Computed effects of mutations in a nanobody binding an Actinomycetes GlcNAc-PI de-N-acetylase

The nanobody covered a mixed surface of GlcNAc-PI de-N-acetylase from Actinomycetes, built from helices and loops. It offered nonpolar patches of alanine, proline and valine, exposed backbone, an aromatic ring and several charged side chains. Structures and binding changes alike were computed, not measured in a laboratory. Numbering runs sequentially along each chain shown, not by an antibody scheme.

Target sequence: MTGARFTVVSFHAHPDDEALLTGGTLARAAAEGHRVVLVVATAGEAGLASPLELADLAERRTRELAASAAALGIARVEVLGYRDSRFGEVDLDEAANRVADILRAERADVLTTYDAAGGYGHPDHVQVHRVGRRAAELARTPVVLEATLDRGLIDRVVRTLRQLSRVVPVPELPDTSRAFTARADLTHQVDVRAHLDAKLAALRAHASQAGGGPRTLALLLRLPKPLARRVLGREWFREVGRRPGEHLVDDIFASLRRSGAWQVPGATLAP

Starting nanobody, the first template: EVQLVESGGGVVQPGGSLRLSCVASRIDLDLNSTAWYRQTPGNQRDWLATIYLIGFTEYADSVKGRFTVSRDNAKNTVYLQMNSLRPEDTALYYCRDFLYGYWGQGTLVTVSS

Co-folded model of the target and the binder:
């Protein structure tokens, strides 16, 4: 067990997704001596009007992604160059073969992709799920983790906001009943509190998003440290082919450590 | 097997309205996001509108304010309400499911002069 070094490839749709969903997990894996590779489908350039603005933004986003990767201890970054907001339209086998080539070249032990809902349903995130699953099949990657959030926690937040809407106006609330992953289906909850500073540094590296981007990132970066540890200090996954247990696993490499010691022909851990 | 079936196309005068339907078999449309596209001969499909898993909607600038996407989970159906139709809206209209990656066969909309 000790001394085994693994390779994890983390596959995401847009720059900053790596920091939000998996940043602590990637930083923890790197700090433990594992090789971490980041693959991002797009450069995050959606909504731009002019060719000069597109070229300038793409260059800036590339610098931000490199800075995020450095903060997380990522050894390699690959940007596939698909169009932001259009990845869901790309041929599945074309994209999956490109990711599979990276998985094989890196001898990846673990792929992280997204849950089947793509979180809240963004087509690019759903496509990451599809492409990642297919790529891992093609490359025969041993472990596939679907990065996600605990739907139970999301549902509690939405319920609280709905109660508040009885006395103050709130924006239209989303229907999260099918978003992310139900607690019963989760397999992993990774404690990343020791790596919160790296996760926050990676989030800050995406300055162009914070300055003109989604308000969620700006709000997260302003949280006091105790609240930031509570909100950002855990990351969730569902391992493909693993039956959820009573307890969530903290180690993304757990299946690999056990398989080396007791692999029995025909006995998939009896899903 | 799995099918997405578009319907509701037809011939309409400029300024008119149509409602398109996308009905799925063997997959549940409320488990993911669905989008509408259109295609004219010799061109790629143009994205028009998406209804997200969480219920939010997004529109292309060319149809914003004229088209509305909605979903009826009980009927496993996604709709595209098209108002103030123009001759430029003449096209073959498709729906797409992003989780399974299926396209429908399309429904033709003709806005006659």
């Amino acid at each position: 067990m000790t001394g085994a070094r693994f390779t994890v490839v983390s596959f995401h749709a847009h720059p900053d997704d790596e920091a939000l969903l998996t940043g602590g997990t990637l930083a923890r894996a790197a700090a433990e001596g594992h090789r971490v590779v980041l693959v991002v489908a797009t450069a995050g350039e959606a909504g731009l009007a002019s060719p000069l603005e597109l070229a300038d933004l793409a260059e800036r986003r590339t610098r931000e992604l490199a800075a995020s990767a450095a903060a997380l201890g990522i050894a390699r970054v690959e940007v596939l160059g698909y169009r932001d907001s259009r990845f869901g339209e790309v041929d599945l086998d074309e994209a999956a073969n490109r990711v599979a080539d990276i998985l094989r070249a890196e001898r990846a032990d673990v792929l992280t992709t997204y849950d089947a809902a793509g979180g809240y349903g963004h087509p690019d995130h759903v496509q990451v799920h599809r492409v990642g699953r297919r790529a891992a099949e093609l490359a025969r990657t041993p472990v596939v983790l679907e990065a996600t959030l605990d739907r139970g926690l999301i549902d509690r937040v939405v319920r609280t906001l709905r109660q508040l809407s009885r006395v103050v106006p709130v924006p239209e609330l989303p229907d999260t009943s099918r978003a992310f992953t139900a607690r019963a289906d989760l397999t992993h909850q990774v404690d990343v509190r020791a790596h919160l500073d790296a996760k926050l540094a990676a989030l800050r590296a995406h300055a162009s998003q914070a300055g003109g981007g989604p308000r969620t990132l700006a709000l997260l970066l302003r949280l006091p440290k105790p609240l930031a540890r509570r909100v950002l200090g855990r990351e969730w996954f569902r391992e493909v082919g693993r039956r959820p247990g009573e307890h969530l696993v903290d180690d993304i490499f757990a299946s690999l450590r056990r398989s080396g010691a007791w692999q029995v022909p025909g006995a998939t851990l009896a899903p | 097997e799995v099918q997405l079936v578009e319907s509701g196309g037809g011939v309409v005068q400029p300024g008119g309205s149509l409602r398109l339907s996308c009905v799925a078999s063997r997959i549940d449309l409320d488990l993911n996001s669905t989008a509408w596209y259109r295609q004219t001969p010799g061109n790629q499909r143009d994205w028009l509108a998406t209804i997200y898993l969480i219920g939010f909607t997004e529109y292309a600038d060319s149809v914003k304010g004229r088209f509305t996407v909605s979903r009826d989970n009980a009927k496993n159906t996604v709709y595209l309400q098209m108002n103030s139709l123009r001759p430029e809206d003449t096209a073959l209209y498709y729906c797409r499911d992003f989780l399974y990656g299926y396209w429908g066969q399309g429904t033709l909309v003709t806005v006659s002069s």

In the starting model, CDR1 and CDR2 lay over the target's Y120–H122 and P174–A179 loops. There, binder D30 formed a salt bridge with target R178, and binder S33 hydrogen-bonded to the backbone of target G121. CDR3 reached the other side, where binder F98 packed against target G88 and P123, and binder L99 against target A116 and V126. Each variant below was built on the template, the best design up to that point.

The first variant carried the CDR2 mutations Y52R, L53P and I54Y. Y52 had packed on target Y120 and H122, L53 on A117, Y120, R178 and A179, and I54 on Y120, P174 and D175. The modelled interface deteriorated sharply, and the template was kept. No trustworthy binding position emerged, so new contacts could not be read. Y52R may have contributed by placing a charge where an uncharged side chain had packed.

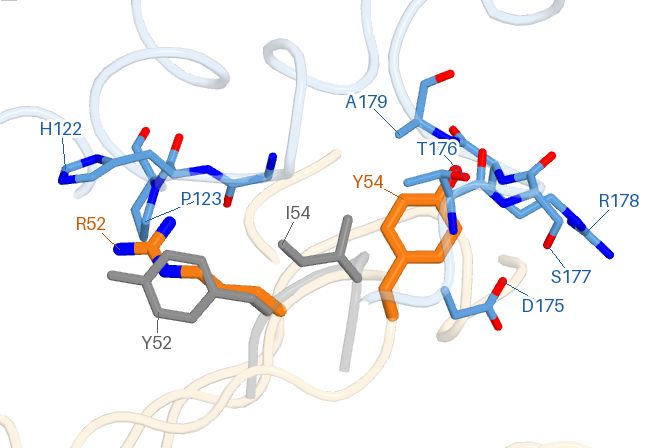
Y52R and I54Y laid onto the earlier design's pose, with the old side chains gray, the new ones orange and target residues including H122, P123 and D175 blue. In every panel, a dashed line is a polar contact in that particular model; some don't hold up in repeat predictions, and the text doesn't count them.

The next variant combined Y52R and L53W with F56L, also in CDR2, where F56 had packed on target P174. It was predicted to destabilize the complex strongly, leaving the template unchanged. The model again found no reliable placement. Tryptophan is much bulkier than leucine, and crowding at position 53 is one possible cause.

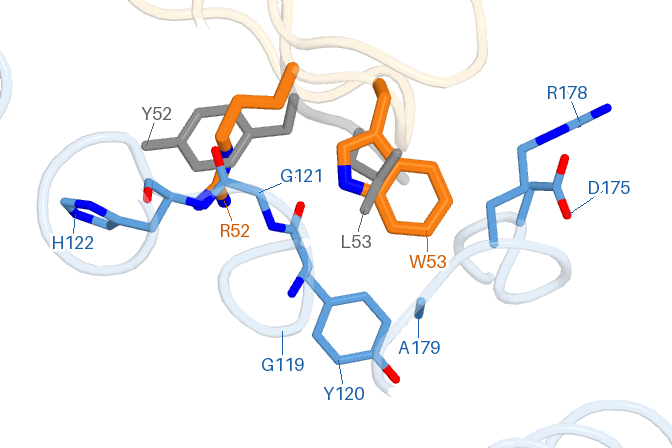
Y52R and L53W near target residues including Y120, H122 and R178.

A third variant spanned all three CDRs with D30W, L53F and F98A. These replaced the acidic partner of target R178, the leucine on the A117–Y120 and R178–A179 surface, and the CDR3 ring on G88 and P123. A large deterioration was predicted, so the template stood. With the pose uncertain, the contacts offered no direct explanation, though D30W did remove the negative charge that had paired with R178.

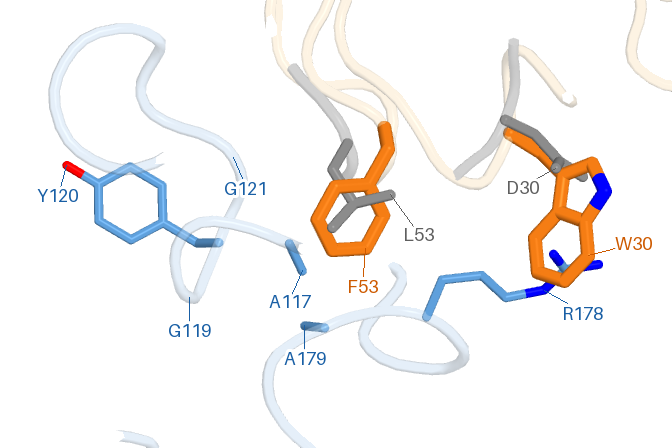
D30W and L53F laid onto the earlier design's pose, near target residues including A117, Y120 and R178.

G101D was then tested alone. G101, in CDR3, had made only slight contact with target R130. The modelled interface deteriorated, though less drastically than before, and glycine stayed in the template. This happened even though D101 packed on R130 and formed a salt bridge with it. The contacts do not explain the loss.

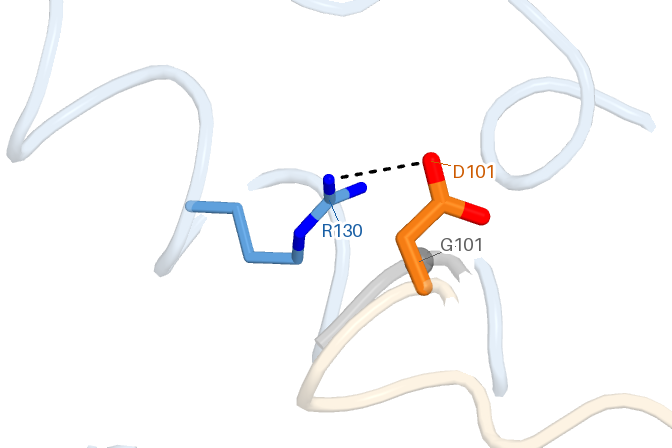
G101D beside target R130.

The following variant joined L31K, L53H, F98R and Y100P. L31 in CDR1 had packed on target R178, L53 and F98 had made the contacts already described, and Y100 in CDR3 had only grazed R130. The complex was predicted to be greatly destabilized, and the template did not change. No dependable pose was obtained. L31K set a positive charge near the like charge of R178, a plausible source of repulsion.

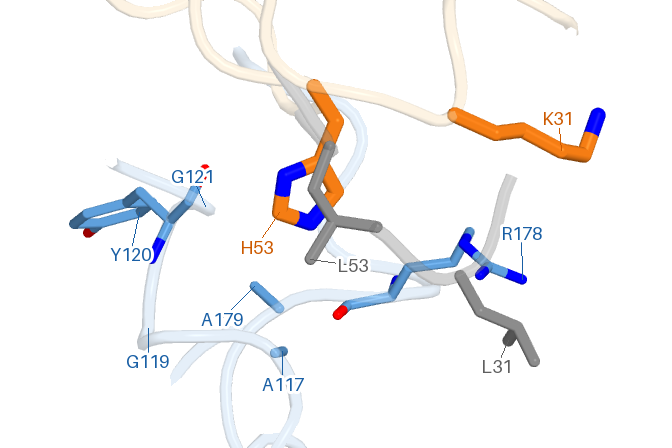
L31K and L53H near target residues including Y120, R178 and A179.

Y52F, I54L, F98L and Y100F were milder changes in size and polarity. They altered the side chains facing target Y120 and H122, the Y120–P174–D175 surface, the G88–P123 patch and the edge of R130, respectively. Even so, the modelled interface worsened by a wide margin, and the mutations were dropped. The model gave no settled position, and nothing in the contacts shows which substitution mattered.

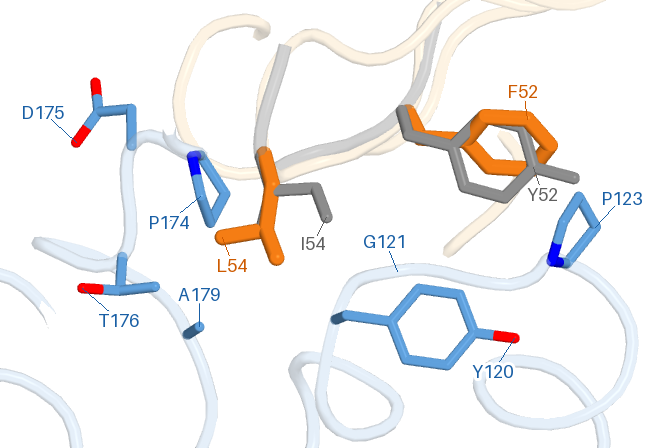
Y52F and I54L laid onto the earlier design's pose, near target residues including Y120, P123 and P174.

Another variant brought G101D back alongside S33T in CDR1 and I54V in CDR2. S33 had hydrogen-bonded to the backbone of target G121, while I54 had packed on Y120, P174 and D175 and shared a backbone hydrogen bond with D175. The modelled interface improved, and T33, V54 and D101 entered the template. T33 kept the hydrogen bond and also packed on P123, V54 preserved its predecessor's contacts, and D101 paired with R130. Binder R96 gained a salt bridge with target E89, while D30 lost its own with R178. Threonine's extra methyl group may have helped, but the mutations were not separated.

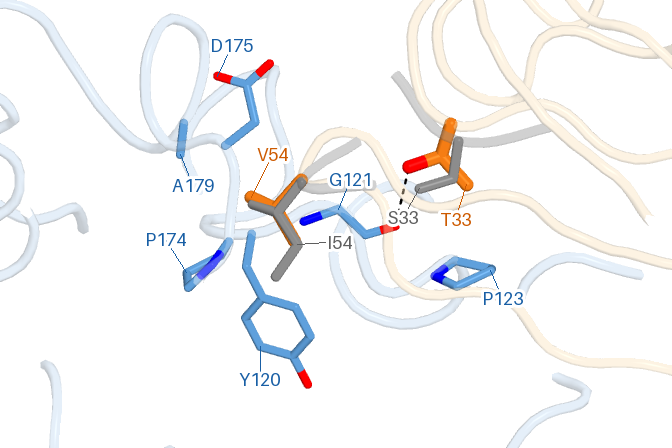
S33T and I54V near target residues including G121, P123 and P174.

From this template, Y52H, V54N and L99E were combined. Y52 now packed on target Y120, G121, H122 and P123, V54 on Y120, P174 and D175, and L99 on A116 and V126. The complex was predicted to be strongly destabilized, so the template was retained. Its binding position could not be modelled with confidence. L99E would have placed a negative charge against a largely nonpolar patch, which may have been costly.

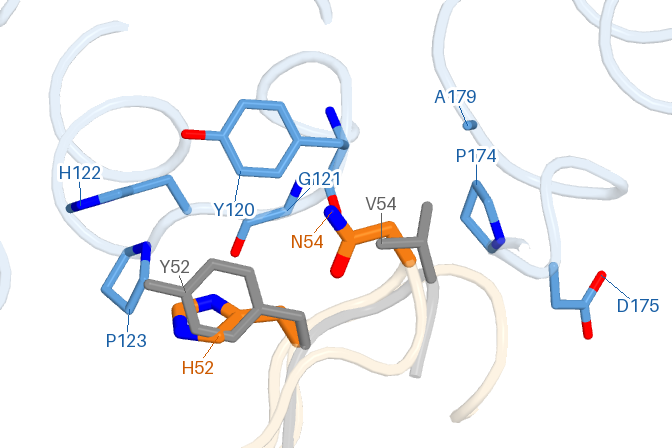
Y52H and V54N laid onto the earlier design's pose, near target residues including Y120, H122 and P174.

L99Q was examined by itself, replacing the leucine that packed on target A116 and V126 and whose backbone hydrogen-bonded to R130. The modelled interface deteriorated, and leucine remained. Q99 made only weak contact with its surroundings, and the R96–E89 salt bridge disappeared, although L31 and L53 gained packing elsewhere. In this background, glutamine apparently gave up nonpolar packing without finding a polar partner.

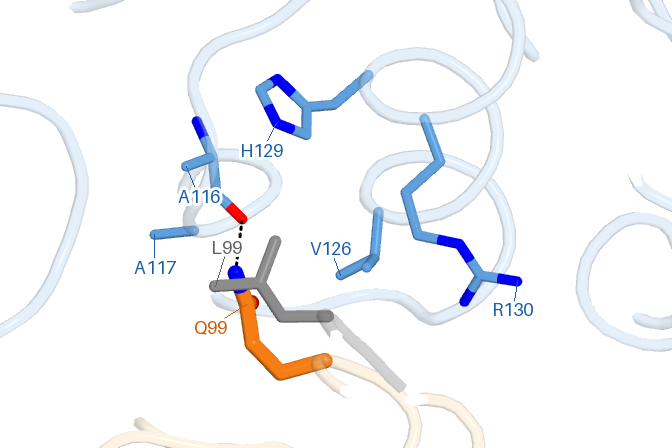
L99Q near target residues A116, A117, V126 and R130.

L31H was also a single mutation, at a CDR1 position whose backbone hydrogen-bonded to target R178. It was predicted to destabilize the complex, and L31 stayed. H31 did hydrogen-bond to D175 and pack on D175 and R178. However, R96 lost its salt bridge with E89, and L99 lost its packing on V126 and its backbone hydrogen bond to R130. The new polar contact probably did not offset those losses.

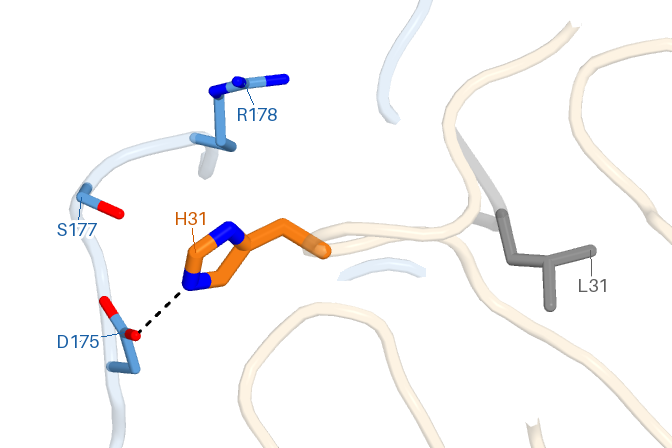
L31H near target D175 and R178, with the old binder laid onto the new pose.

The next combination was L31E, V54H, F98Q and D101I. F98 packed on target G88, P123 and V126, and D101 formed a salt bridge with R130; L31 and V54 held the loop contacts already noted. A severe deterioration was predicted, and none of the mutations was carried forward. The pose was too uncertain to interpret. F98Q exchanged a nonpolar ring for a polar amide beside P123 and V126, one likely contributor.

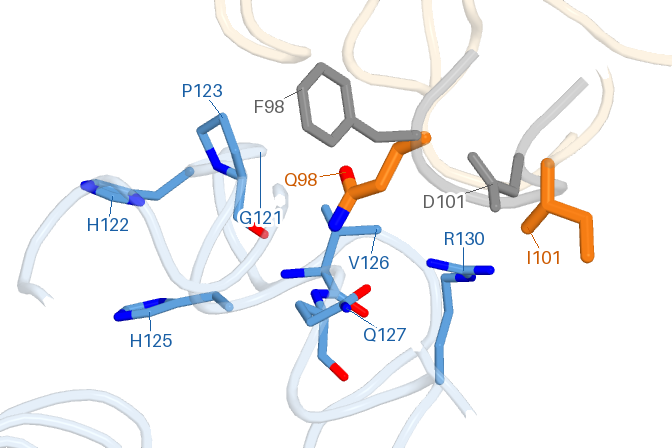
F98Q and D101I laid onto the earlier design's pose, near target residues including P123, V126 and R130.

Y52M tested position 52 alone, replacing the tyrosine that packed on target Y120, G121, H122 and P123. The complex was predicted to be stabilized, and M52 joined the template. Methionine packed on the same residues, while V54 gained a backbone hydrogen bond with Y120. A flexible, nonpolar side chain seemed to suit this surface without needing a ring.

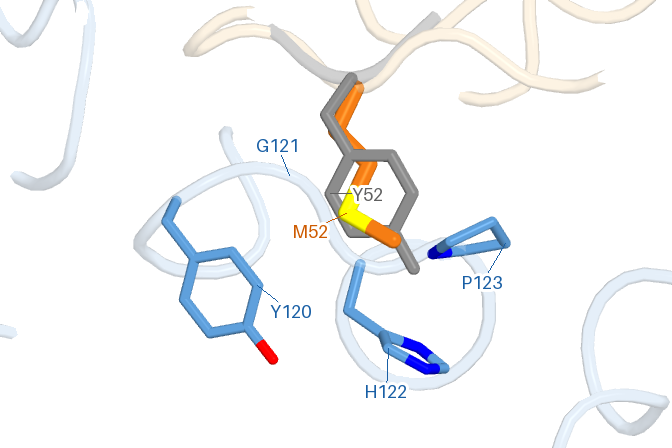
Y52M near target Y120, G121, H122 and P123.

N32G removed a CDR1 side chain that lightly touched target A116, A117 and V126. The modelled interface deteriorated, and asparagine was kept. G32 made no lasting target contact, and nearby D30 lost its packing on R178. Glycine's lack of a side chain offers a simple partial explanation.

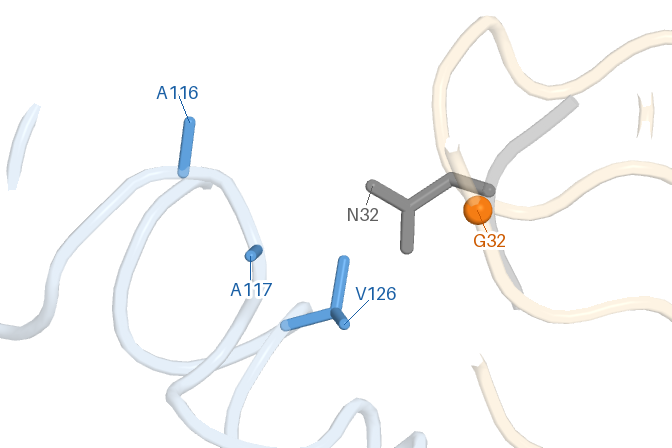
N32G near target A116, A117 and V126.

D30Y, L31D, T33M and F98W followed together. In the template, D30 paired with target R178, the L31 backbone bonded to the same residue, T33 hydrogen-bonded to the G121 backbone, and F98 packed on G88 and P123. The prediction was a large destabilization, and the template was unaltered. No firm pose was available. Methionine's side chain cannot replace threonine's hydroxyl hydrogen bond, which may have contributed.

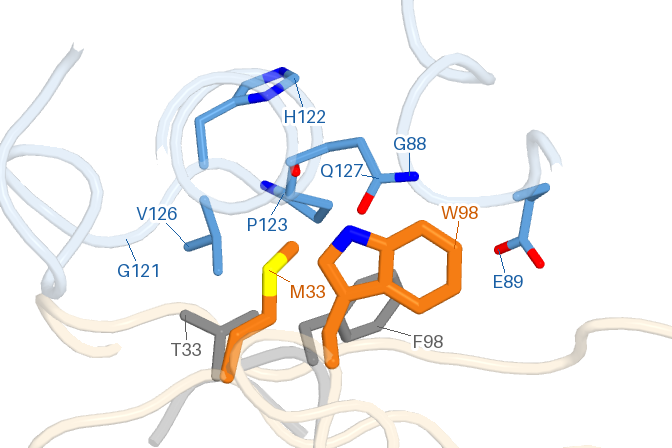
T33M and F98W laid onto the earlier design's pose, near target residues including G88, G121 and P123.

D30E, L31P and Y100R were then joined by L99Q, the mutation tested alone earlier. D30 paired with target R178, the L31 backbone bonded to it, L99 packed on A116 and V126, and Y100 had no steady contact. The modelled interface improved, and all these mutations entered the template. E30 kept the salt bridge, P31 the backbone hydrogen bond, and N32 gained a hydrogen bond to R178. Q99 now hydrogen-bonded to the A117 backbone, a polar partner it had lacked before and a possible reason for the gain. R100 sat near the like charge of R178, so its own effect is unclear.

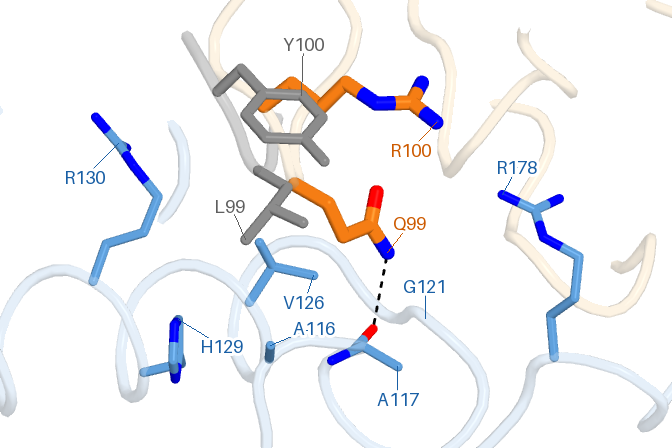
L99Q and Y100R near target residues including A117, V126 and R178.

T33S, F98A and D101E were introduced next. T33 bonded to the target G121 backbone and packed on G121 and P123, F98 packed on G88, P123 and V126, and D101 paired with R130. The modelled interface deteriorated greatly, and the template was preserved. S33 and E101 kept their polar contacts, but A98 reached only P123. Loss of the large phenylalanine ring probably contributed.

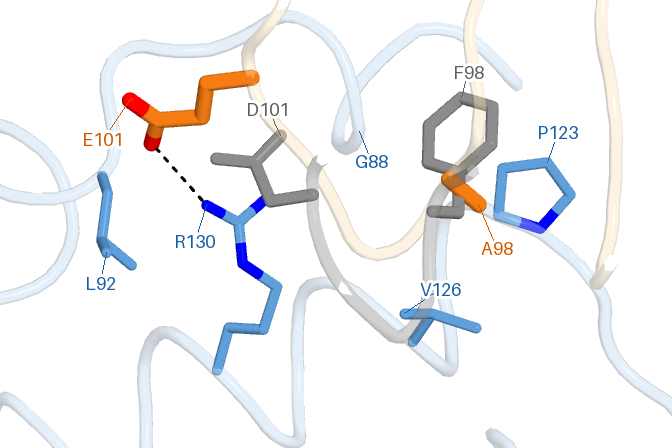
F98A and D101E near target residues including G88, P123, V126 and R130.

The last variant combined N32M, F56Y, F98W and R100E. N32 hydrogen-bonded to target R178, F56 packed on Y120 and P174, F98 filled the G88–P123–V126 patch, and R100 lay near R178. The complex was predicted to be far less stable, so the template stood. M32 packed on R178 but could not replace asparagine's hydrogen bond. Y56 no longer packed on Y120, W98 lost V126, and E100 found no steady contact.

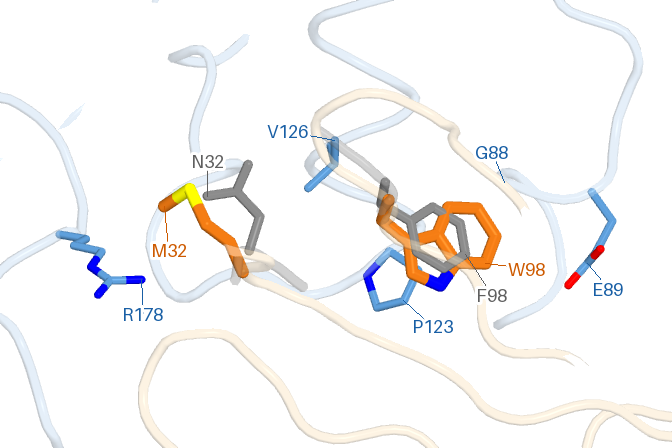
N32M and F98W near target residues including G88, P123, V126 and R178.

The best design was therefore the template carrying D30E, L31P, S33T, Y52M, I54V, L99Q, Y100R and G101D, with a predicted interface much improved over the start.

Final nanobody: EVQLVESGGGVVQPGGSLRLSCVASRIDLEPNTTAWYRQTPGNQRDWLATIMLVGFTEYADSVKGRFTVSRDNAKNTVYLQMNSLRPEDTALYYCRDFQRDYWGQGTLVTVSS

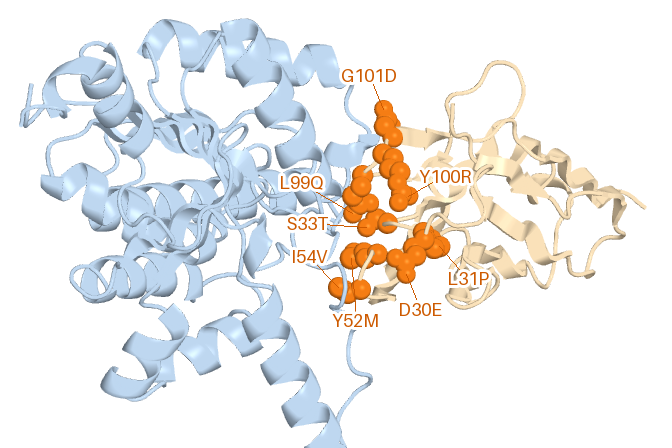
The whole final complex, with the target pale blue, the binder pale orange and the side chains that differ from the start shown as orange spheres.

Overall, the predictions favored an acidic residue at binder position 30 and asparagine at 32, both facing target R178. At 33, threonine could bond to the G121 backbone and pack on P123. Methionine at 52 had the clearest support, having improved the modelled interface alone. Leucine at 53, valine at 54 and phenylalanine at 56 and 98 supplied nonpolar contact; their tested replacements failed only in combinations, so individual blame is uncertain. Proline at 31 and arginine at 100 were likewise supported only as part of a group. Glutamine at 99 and aspartate at 101 depended on context, each being unfavorable alone in an earlier template but present in an improved combination. The predictions advise against removing the side chain at 32, and suggest caution with charge at 99, added positive charge at 31, and loss of the ring at 98.